The target is an HTH luxR-type domain-containing protein from Cytophagales.

Target sequence: MKTLDYSSLMDHKIRRIIRQEEFRLSHIKHFQKLTPREKEIIELVIEGLSNKEIGEMLFISRCTVEQHRKNINRKLSIRNAMQLYSYALAFDLI

Starting nanobody (VHH), numbered sequentially along the chain, as is the target: QVQLVESGGGLVQAEGSLRLSCLVSGDIFSTSTLGWYRQAPGKQREFVARIYRAGGILYADSVRGRFTISKDNSKKTLYLQMGSLQPEDTAVYYCRLLNENIYWGQGTQVTVSS

Structure prediction before any mutation:
Amino acid sequence: MKTLDYSSLMDHKIRRIIRQEEFRLSHIKHFQKLTPREKEIIELVIEGLSNKEIGEMLFISRCTVEQHRKNINRKLSIRNAMQLYSYALAFDLI
Amino acid sequence: QVQLVESGGGLVQAEGSLRLSCLVSGDIFSTSTLGWYRQAPGKQREFVARIYRAGGILYADSVRGRFTISKDNSKKTLYLQMGSLQPEDTAVYYCRLLNENIYWGQGTQVTVSS
């Protein structure tokens, strides 16, 4: 059984924390390009509402919601819901 | 500077009621999305209720039908009327304001005894 070097494990944890903080810092600029409306839509998407339900909640059309979601995906450079959820967790939208 | 100050927490018996208030300093109250969140000891903070600036209201499933969110723009105050309280509702309750930035209050403790 191989004994793990505690000093080496700590170095790996520290590097992971630094990379995570660098990730947040590089993504905060993208997040800050979101409008308040786009942030509202992200919250509703994460809560599981359909585009129609989001439109009813915000008093906008389903088509307008779809356009906002395309803009969000473009601004954040994301392609799927898991990436969106990770963004929402990182920036306190949930 | 924007500040959010919660009040109205306390100790209440199961099936009781409380009303929380959140006073917001600043001109952005009526044009922002407002919400209540809570954090029980040892758990992640969770969404409770939101009122969007356009007027739509969303509740977490765990509180739907028991809690009512409302606001008074003239008093710059957000409310949470909590009814049928249960021990699992015990938490620190936070007010949140969302516009270009996200602002949090310091929290108010709600404790529901059985």

All structures and outcomes here are computed by structure prediction, and none is measured in an assay.

Round 1 makes R96P in CDR3, and the predicted effect on target engagement is a large reduction from the starting design. The binder's R96 forms a salt bridge with target E43, while the proline variant cannot be placed reliably on the target. Proline removes the charge and constrains the backbone, and either could be responsible.

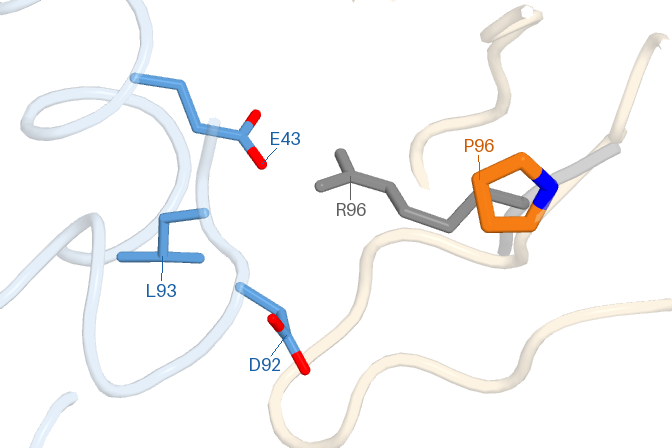
R96P laid onto the earlier pose near target E43, D92 and L93, with the old side chain gray, the new one orange and target residues blue. In every panel, a dashed line is a polar contact in that particular model; the description keeps to bonds found in a majority of the models.

Where L58F is made in the binder's CDR2, predicted affinity is about preserved. Leucine rests against target E47 and M57, and phenylalanine keeps both while also reaching L49. The extra nonpolar contact brings no clear benefit, so the starting design stays.

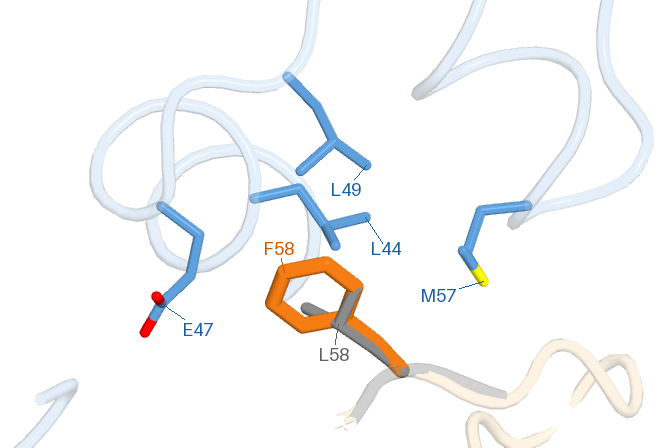
L58F beside target E47, L49 and M57.

The G56N variant, also in CDR2, is a keeper, predicted to bind better. Glycine only grazes target M57 and F59, whereas asparagine lies against both and hydrogen bonds to the M57 backbone, which plausibly anchors the loop. Contacts shift elsewhere too: binder Q44 gains a hydrogen bond to target Y85 and binder R96 one to the target L93 backbone, while binder R45 loses its salt bridge with target D92. This becomes the best design so far.

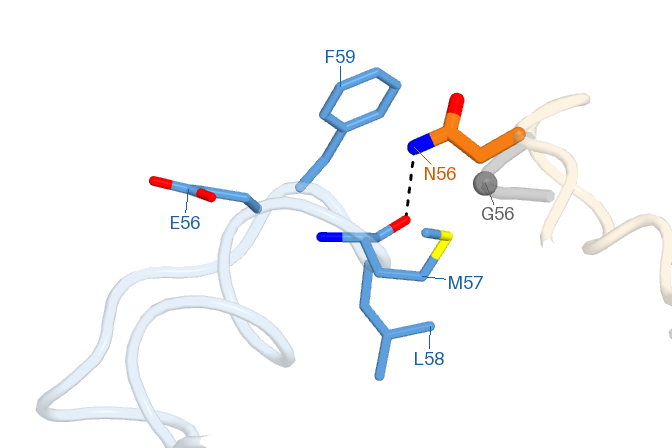
G56N beside target M57, L58 and F59.

If Y52H is introduced into CDR2, binding is expected to weaken greatly. The tyrosine lies across target E40, L44, M57 and L58, and with histidine no dependable bound structure emerges. The smaller, more polar ring probably cannot cover this largely hydrophobic patch.

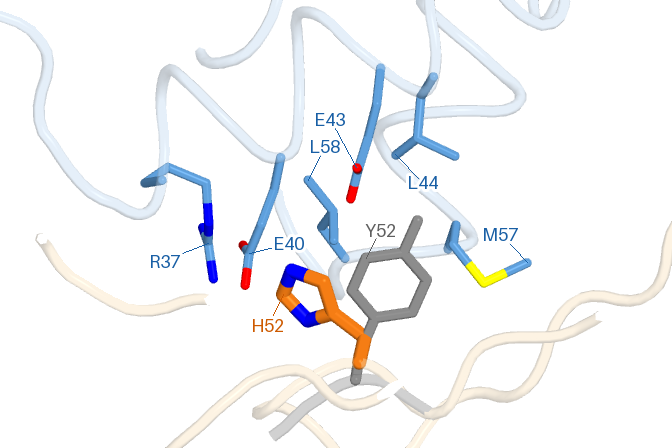
Y52H laid onto the earlier pose near target E40, L44, M57 and L58.

Swapped into the best design so far, the CDR1 mutation T33F impairs predicted binding. Threonine hydrogen bonds to target E40, while phenylalanine only leans on it. Binder L58 also trades target M57 for E47, and binder L98 leaves target E40, suggesting that the bulky ring disturbs its neighbors.

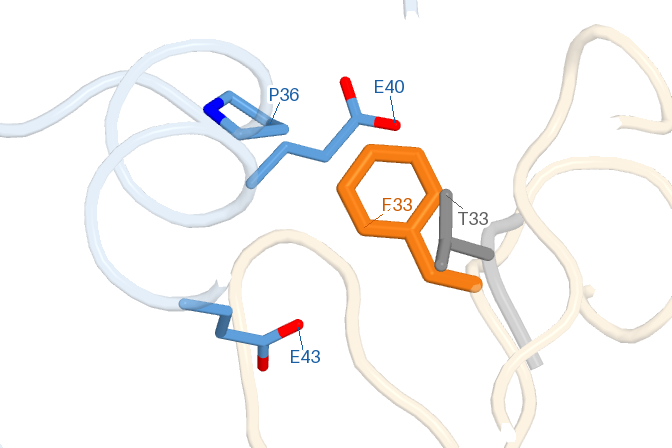
T33F beside target P36, E40 and E43.

The modelled effect of E100R, in CDR3, is a steep fall in target engagement. Glutamate sits against target P36 and makes a backbone hydrogen bond with K39, but the arginine variant has no trustworthy placement. A positive charge near that lysine may be unfavorable, though this is only an inference.

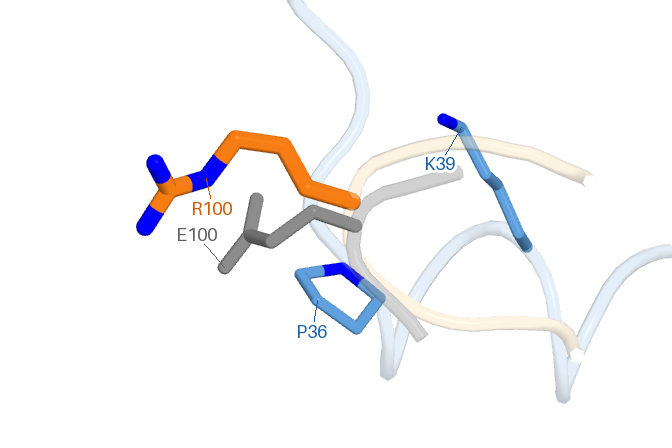
E100R beside target P36 and K39.

Where binder L58 is mutated to tryptophan (L58W), predicted affinity slips. Leucine at this stage touches target M57, and tryptophan keeps that contact while adding a hydrogen bond to E47. The contacts do not explain the decline, although such a large, rigid ring may be hard to accommodate.

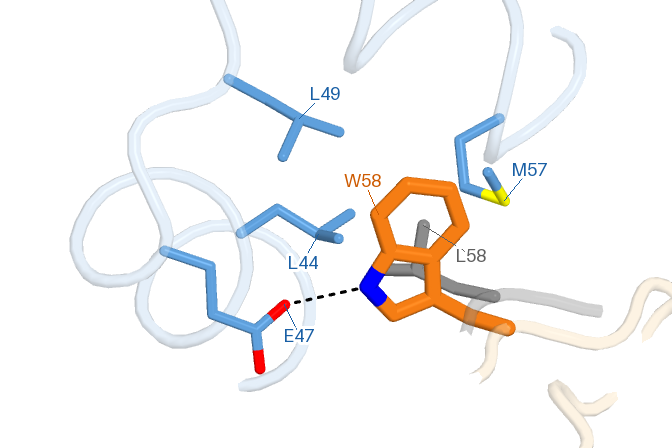
L58W beside target E47, L49 and M57.

The R50K variant in CDR2 is one to drop, predicted to bind far worse. Arginine lies against target E43 and forms salt bridges with both E43 and E47, whereas lysine keeps only the bridge to E43. Farther away, binder I102 loses target F31 and binder W104 loses its hydrogen bond to the target D92 backbone. Arginine's broad guanidinium group appears to span the glutamates in a way that lysine's amine cannot.

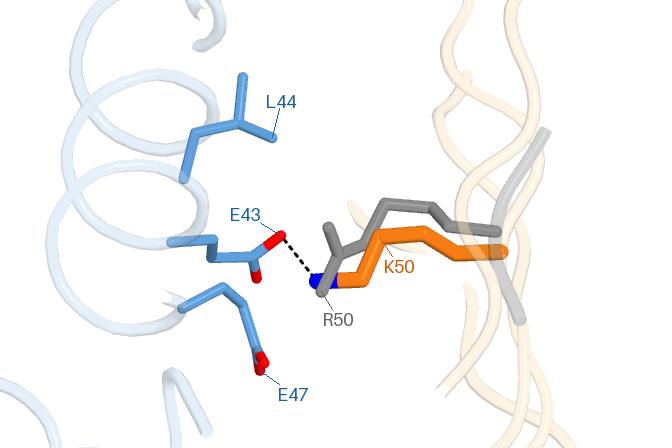
R50K beside target E43, L44 and E47.

If L98Y is introduced into CDR3, binding is predicted to weaken. Leucine nestles against target K39, E40 and L93. Tyrosine gives up L93, keeps the others and hydrogen bonds to E43 and the E40 backbone. Meanwhile binder Y52 loses target M57 and binder E100 loses target P36, so the new polar contacts may come at the expense of nonpolar fit.

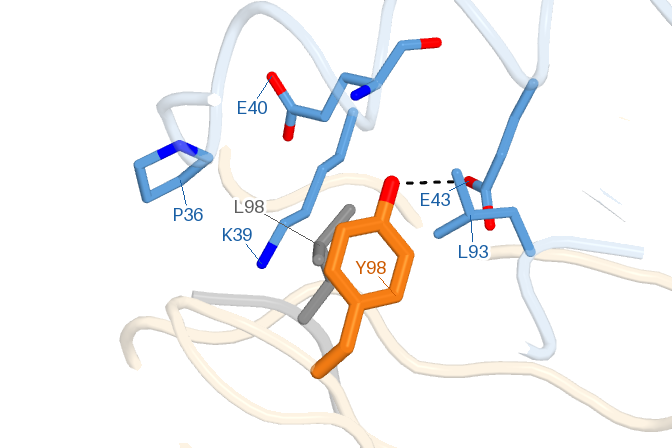
L98Y beside target K39, E40, E43 and L93.

Swapped into the best design so far, I102W in CDR3 severely impairs predicted binding. Isoleucine fits against target F31, D92 and L93, and the tryptophan variant yields no reliable complex. The site probably has too little room for an indole ring.

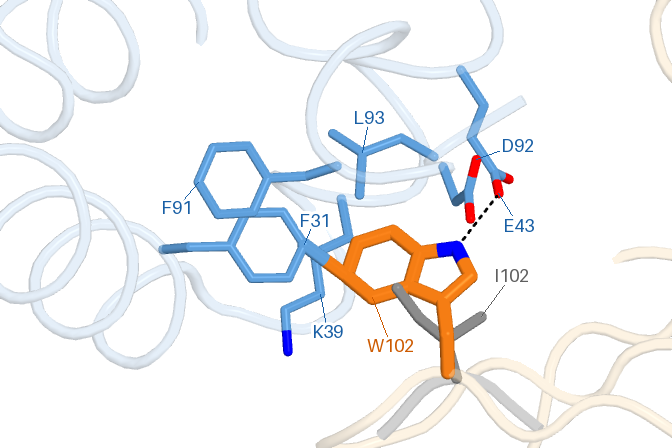
I102W beside target F31, D92 and L93.

With R50E, computed target engagement falls far below that of the best design so far. The arginine that pairs with target E43 and E47 gives way to an acid, and the binder's position becomes uncertain. Repulsion among the carboxylates is the likely cause. Together with R50K, this suggests the site needs both arginine's charge and its shape.

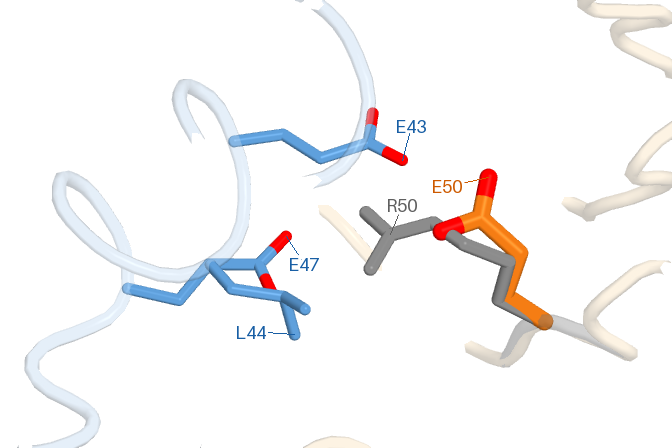
R50E laid onto the earlier pose near target E43, L44 and E47.

Where R96K is made in CDR3, predicted affinity climbs. Lysine retains the salt bridge with target E43 and the hydrogen bond to the L93 backbone, and now also settles against L93. Binder Y37 picks up target I94 and binder L58 picks up target L49, though binder N56 loosens its contact with target M57. Unlike proline, lysine keeps the charge, and its slimmer end may fit better than arginine's. The best design so far now carries G56N and R96K.

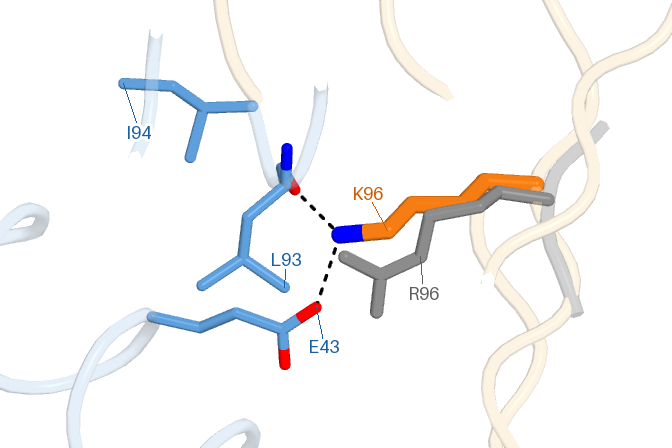
R96K beside target E43, L93 and I94.

The binder's L58T variant is set aside, as it is predicted to bind far worse. Leucine now lies against target L49 and M57, and with threonine the complex cannot be modelled with confidence. A short, polar side chain probably fails to reach and cover these hydrophobic residues.

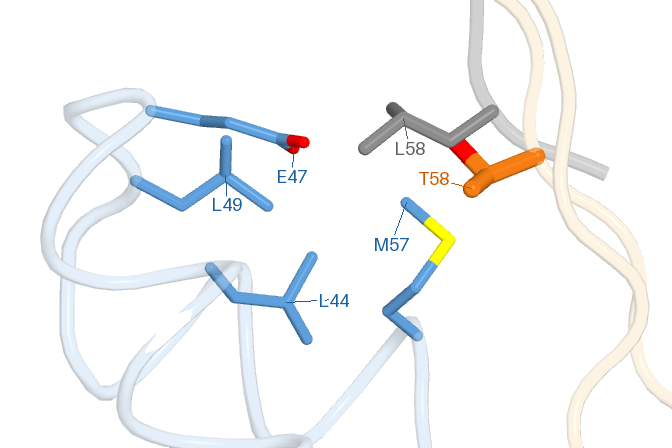
L58T beside target E47, L49 and M57.

If E100W is introduced into CDR3, binding is expected to stay about the same. Tryptophan keeps glutamate's contact with target P36 and the backbone hydrogen bond with K39, and extends over L34 and T35. The position evidently needs no acid and tolerates bulk, which fits charge being arginine's problem. With no clear gain, the mutation is not carried forward.

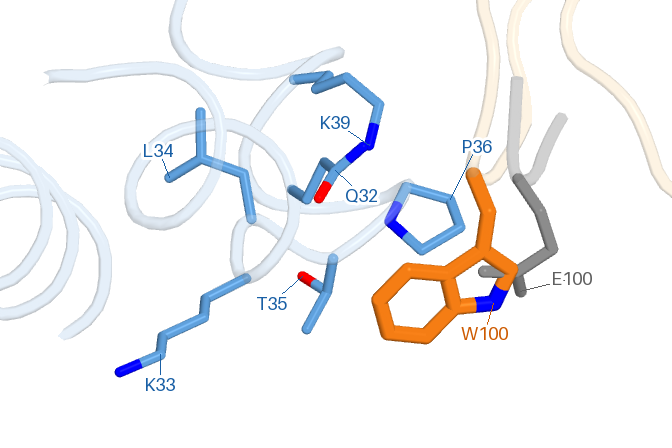
E100W beside target L34, T35, P36 and K39.

Swapped into the best design so far, T33I in CDR1 leaves predicted binding essentially unchanged. Isoleucine replaces the hydrogen bond to target E40 with simple contact. That bond therefore seems dispensable, and phenylalanine's earlier penalty more likely reflects its size or shape. Threonine stays.

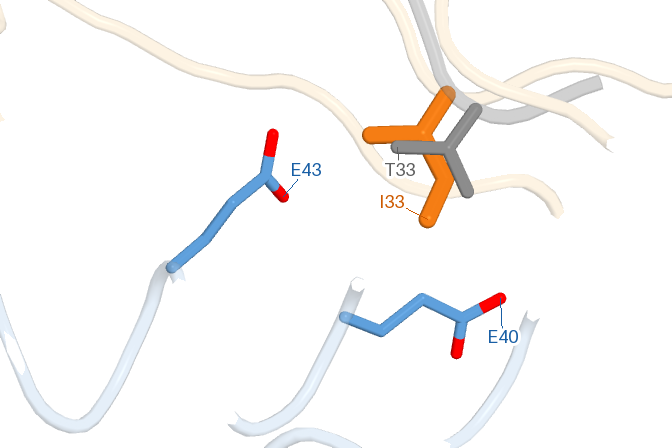
T33I beside target E40 and E43.

The predicted effect of N56Y, in CDR2, is a large loss of target engagement. Asparagine touches target F59 and hydrogen bonds to the M57 backbone. Tyrosine lies against both residues but lacks that bond, and binder L58 loses its contact with target M57. Since asparagine also outdoes glycine, a compact side chain that bonds to the backbone seems to suit this spot.

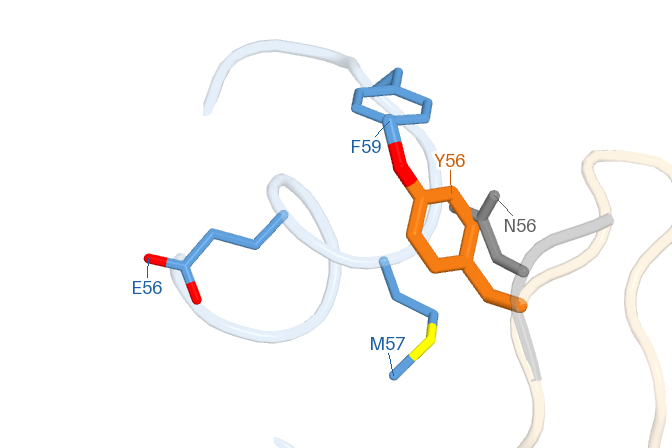
N56Y beside target E56, M57 and F59.

Where L58R is made in the binder's CDR2, predicted affinity rises. Arginine keeps leucine's contacts with target L49 and M57 and adds a salt bridge with E47, although a few contacts lapse elsewhere, including that of binder Y52 with target L44. Its long, flexible chain probably supplies the reach that threonine lacks, and its charge offers what neither aromatic ring does. The mutation is kept.

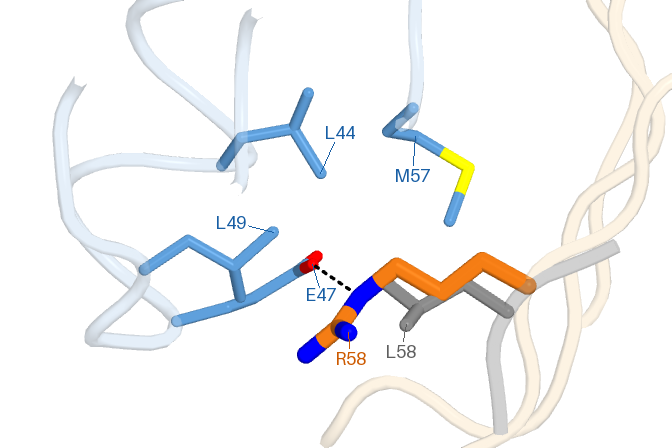
L58R beside target E47, L49 and M57.

The best design overall carries G56N, R96K and L58R, and is predicted to bind far better than the starting nanobody.

Final sequence: QVQLVESGGGLVQAEGSLRLSCLVSGDIFSTSTLGWYRQAPGKQREFVARIYRAGNIRYADSVRGRFTISKDNSKKTLYLQMGSLQPEDTAVYYCKLLNENIYWGQGTQVTVSS

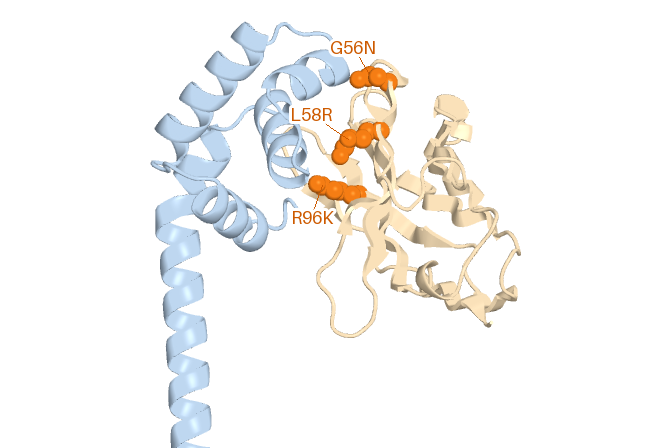
The final complex, with the target pale blue, the binder pale orange and the side chains that differ from the start as orange spheres.

The predictions favor a binder that meets target E43 and E47 with positive charge, in a form specific to each position. Binder position 50 wants arginine, which spans both glutamates. Position 96 does best with lysine, which pairs with target E43 and lies against L93. Position 58 does best with arginine, which reaches target E47 while covering L49 and M57.

Around these charges, the predictions favor close fit. That means tyrosine at binder 52 over target E40, M57 and L58, asparagine at binder 56 bonding to the target M57 backbone, and medium-sized aliphatic residues at binder 98 and 102, against target K39 and E40 and against target F31 and L93, respectively. There is more latitude at binder 33, which accepts threonine or isoleucine, and at binder 100, which accepts glutamate or tryptophan.

On the binder, the predictions argue against lysine or glutamate at 50, histidine at 52, threonine or tryptophan at 58, proline at 96 and arginine at 100. They also disfavor the aromatic rings tried at 33, 56, 98 and 102. Nowhere does a mutation to an aromatic residue improve predicted binding, even when it adds contacts.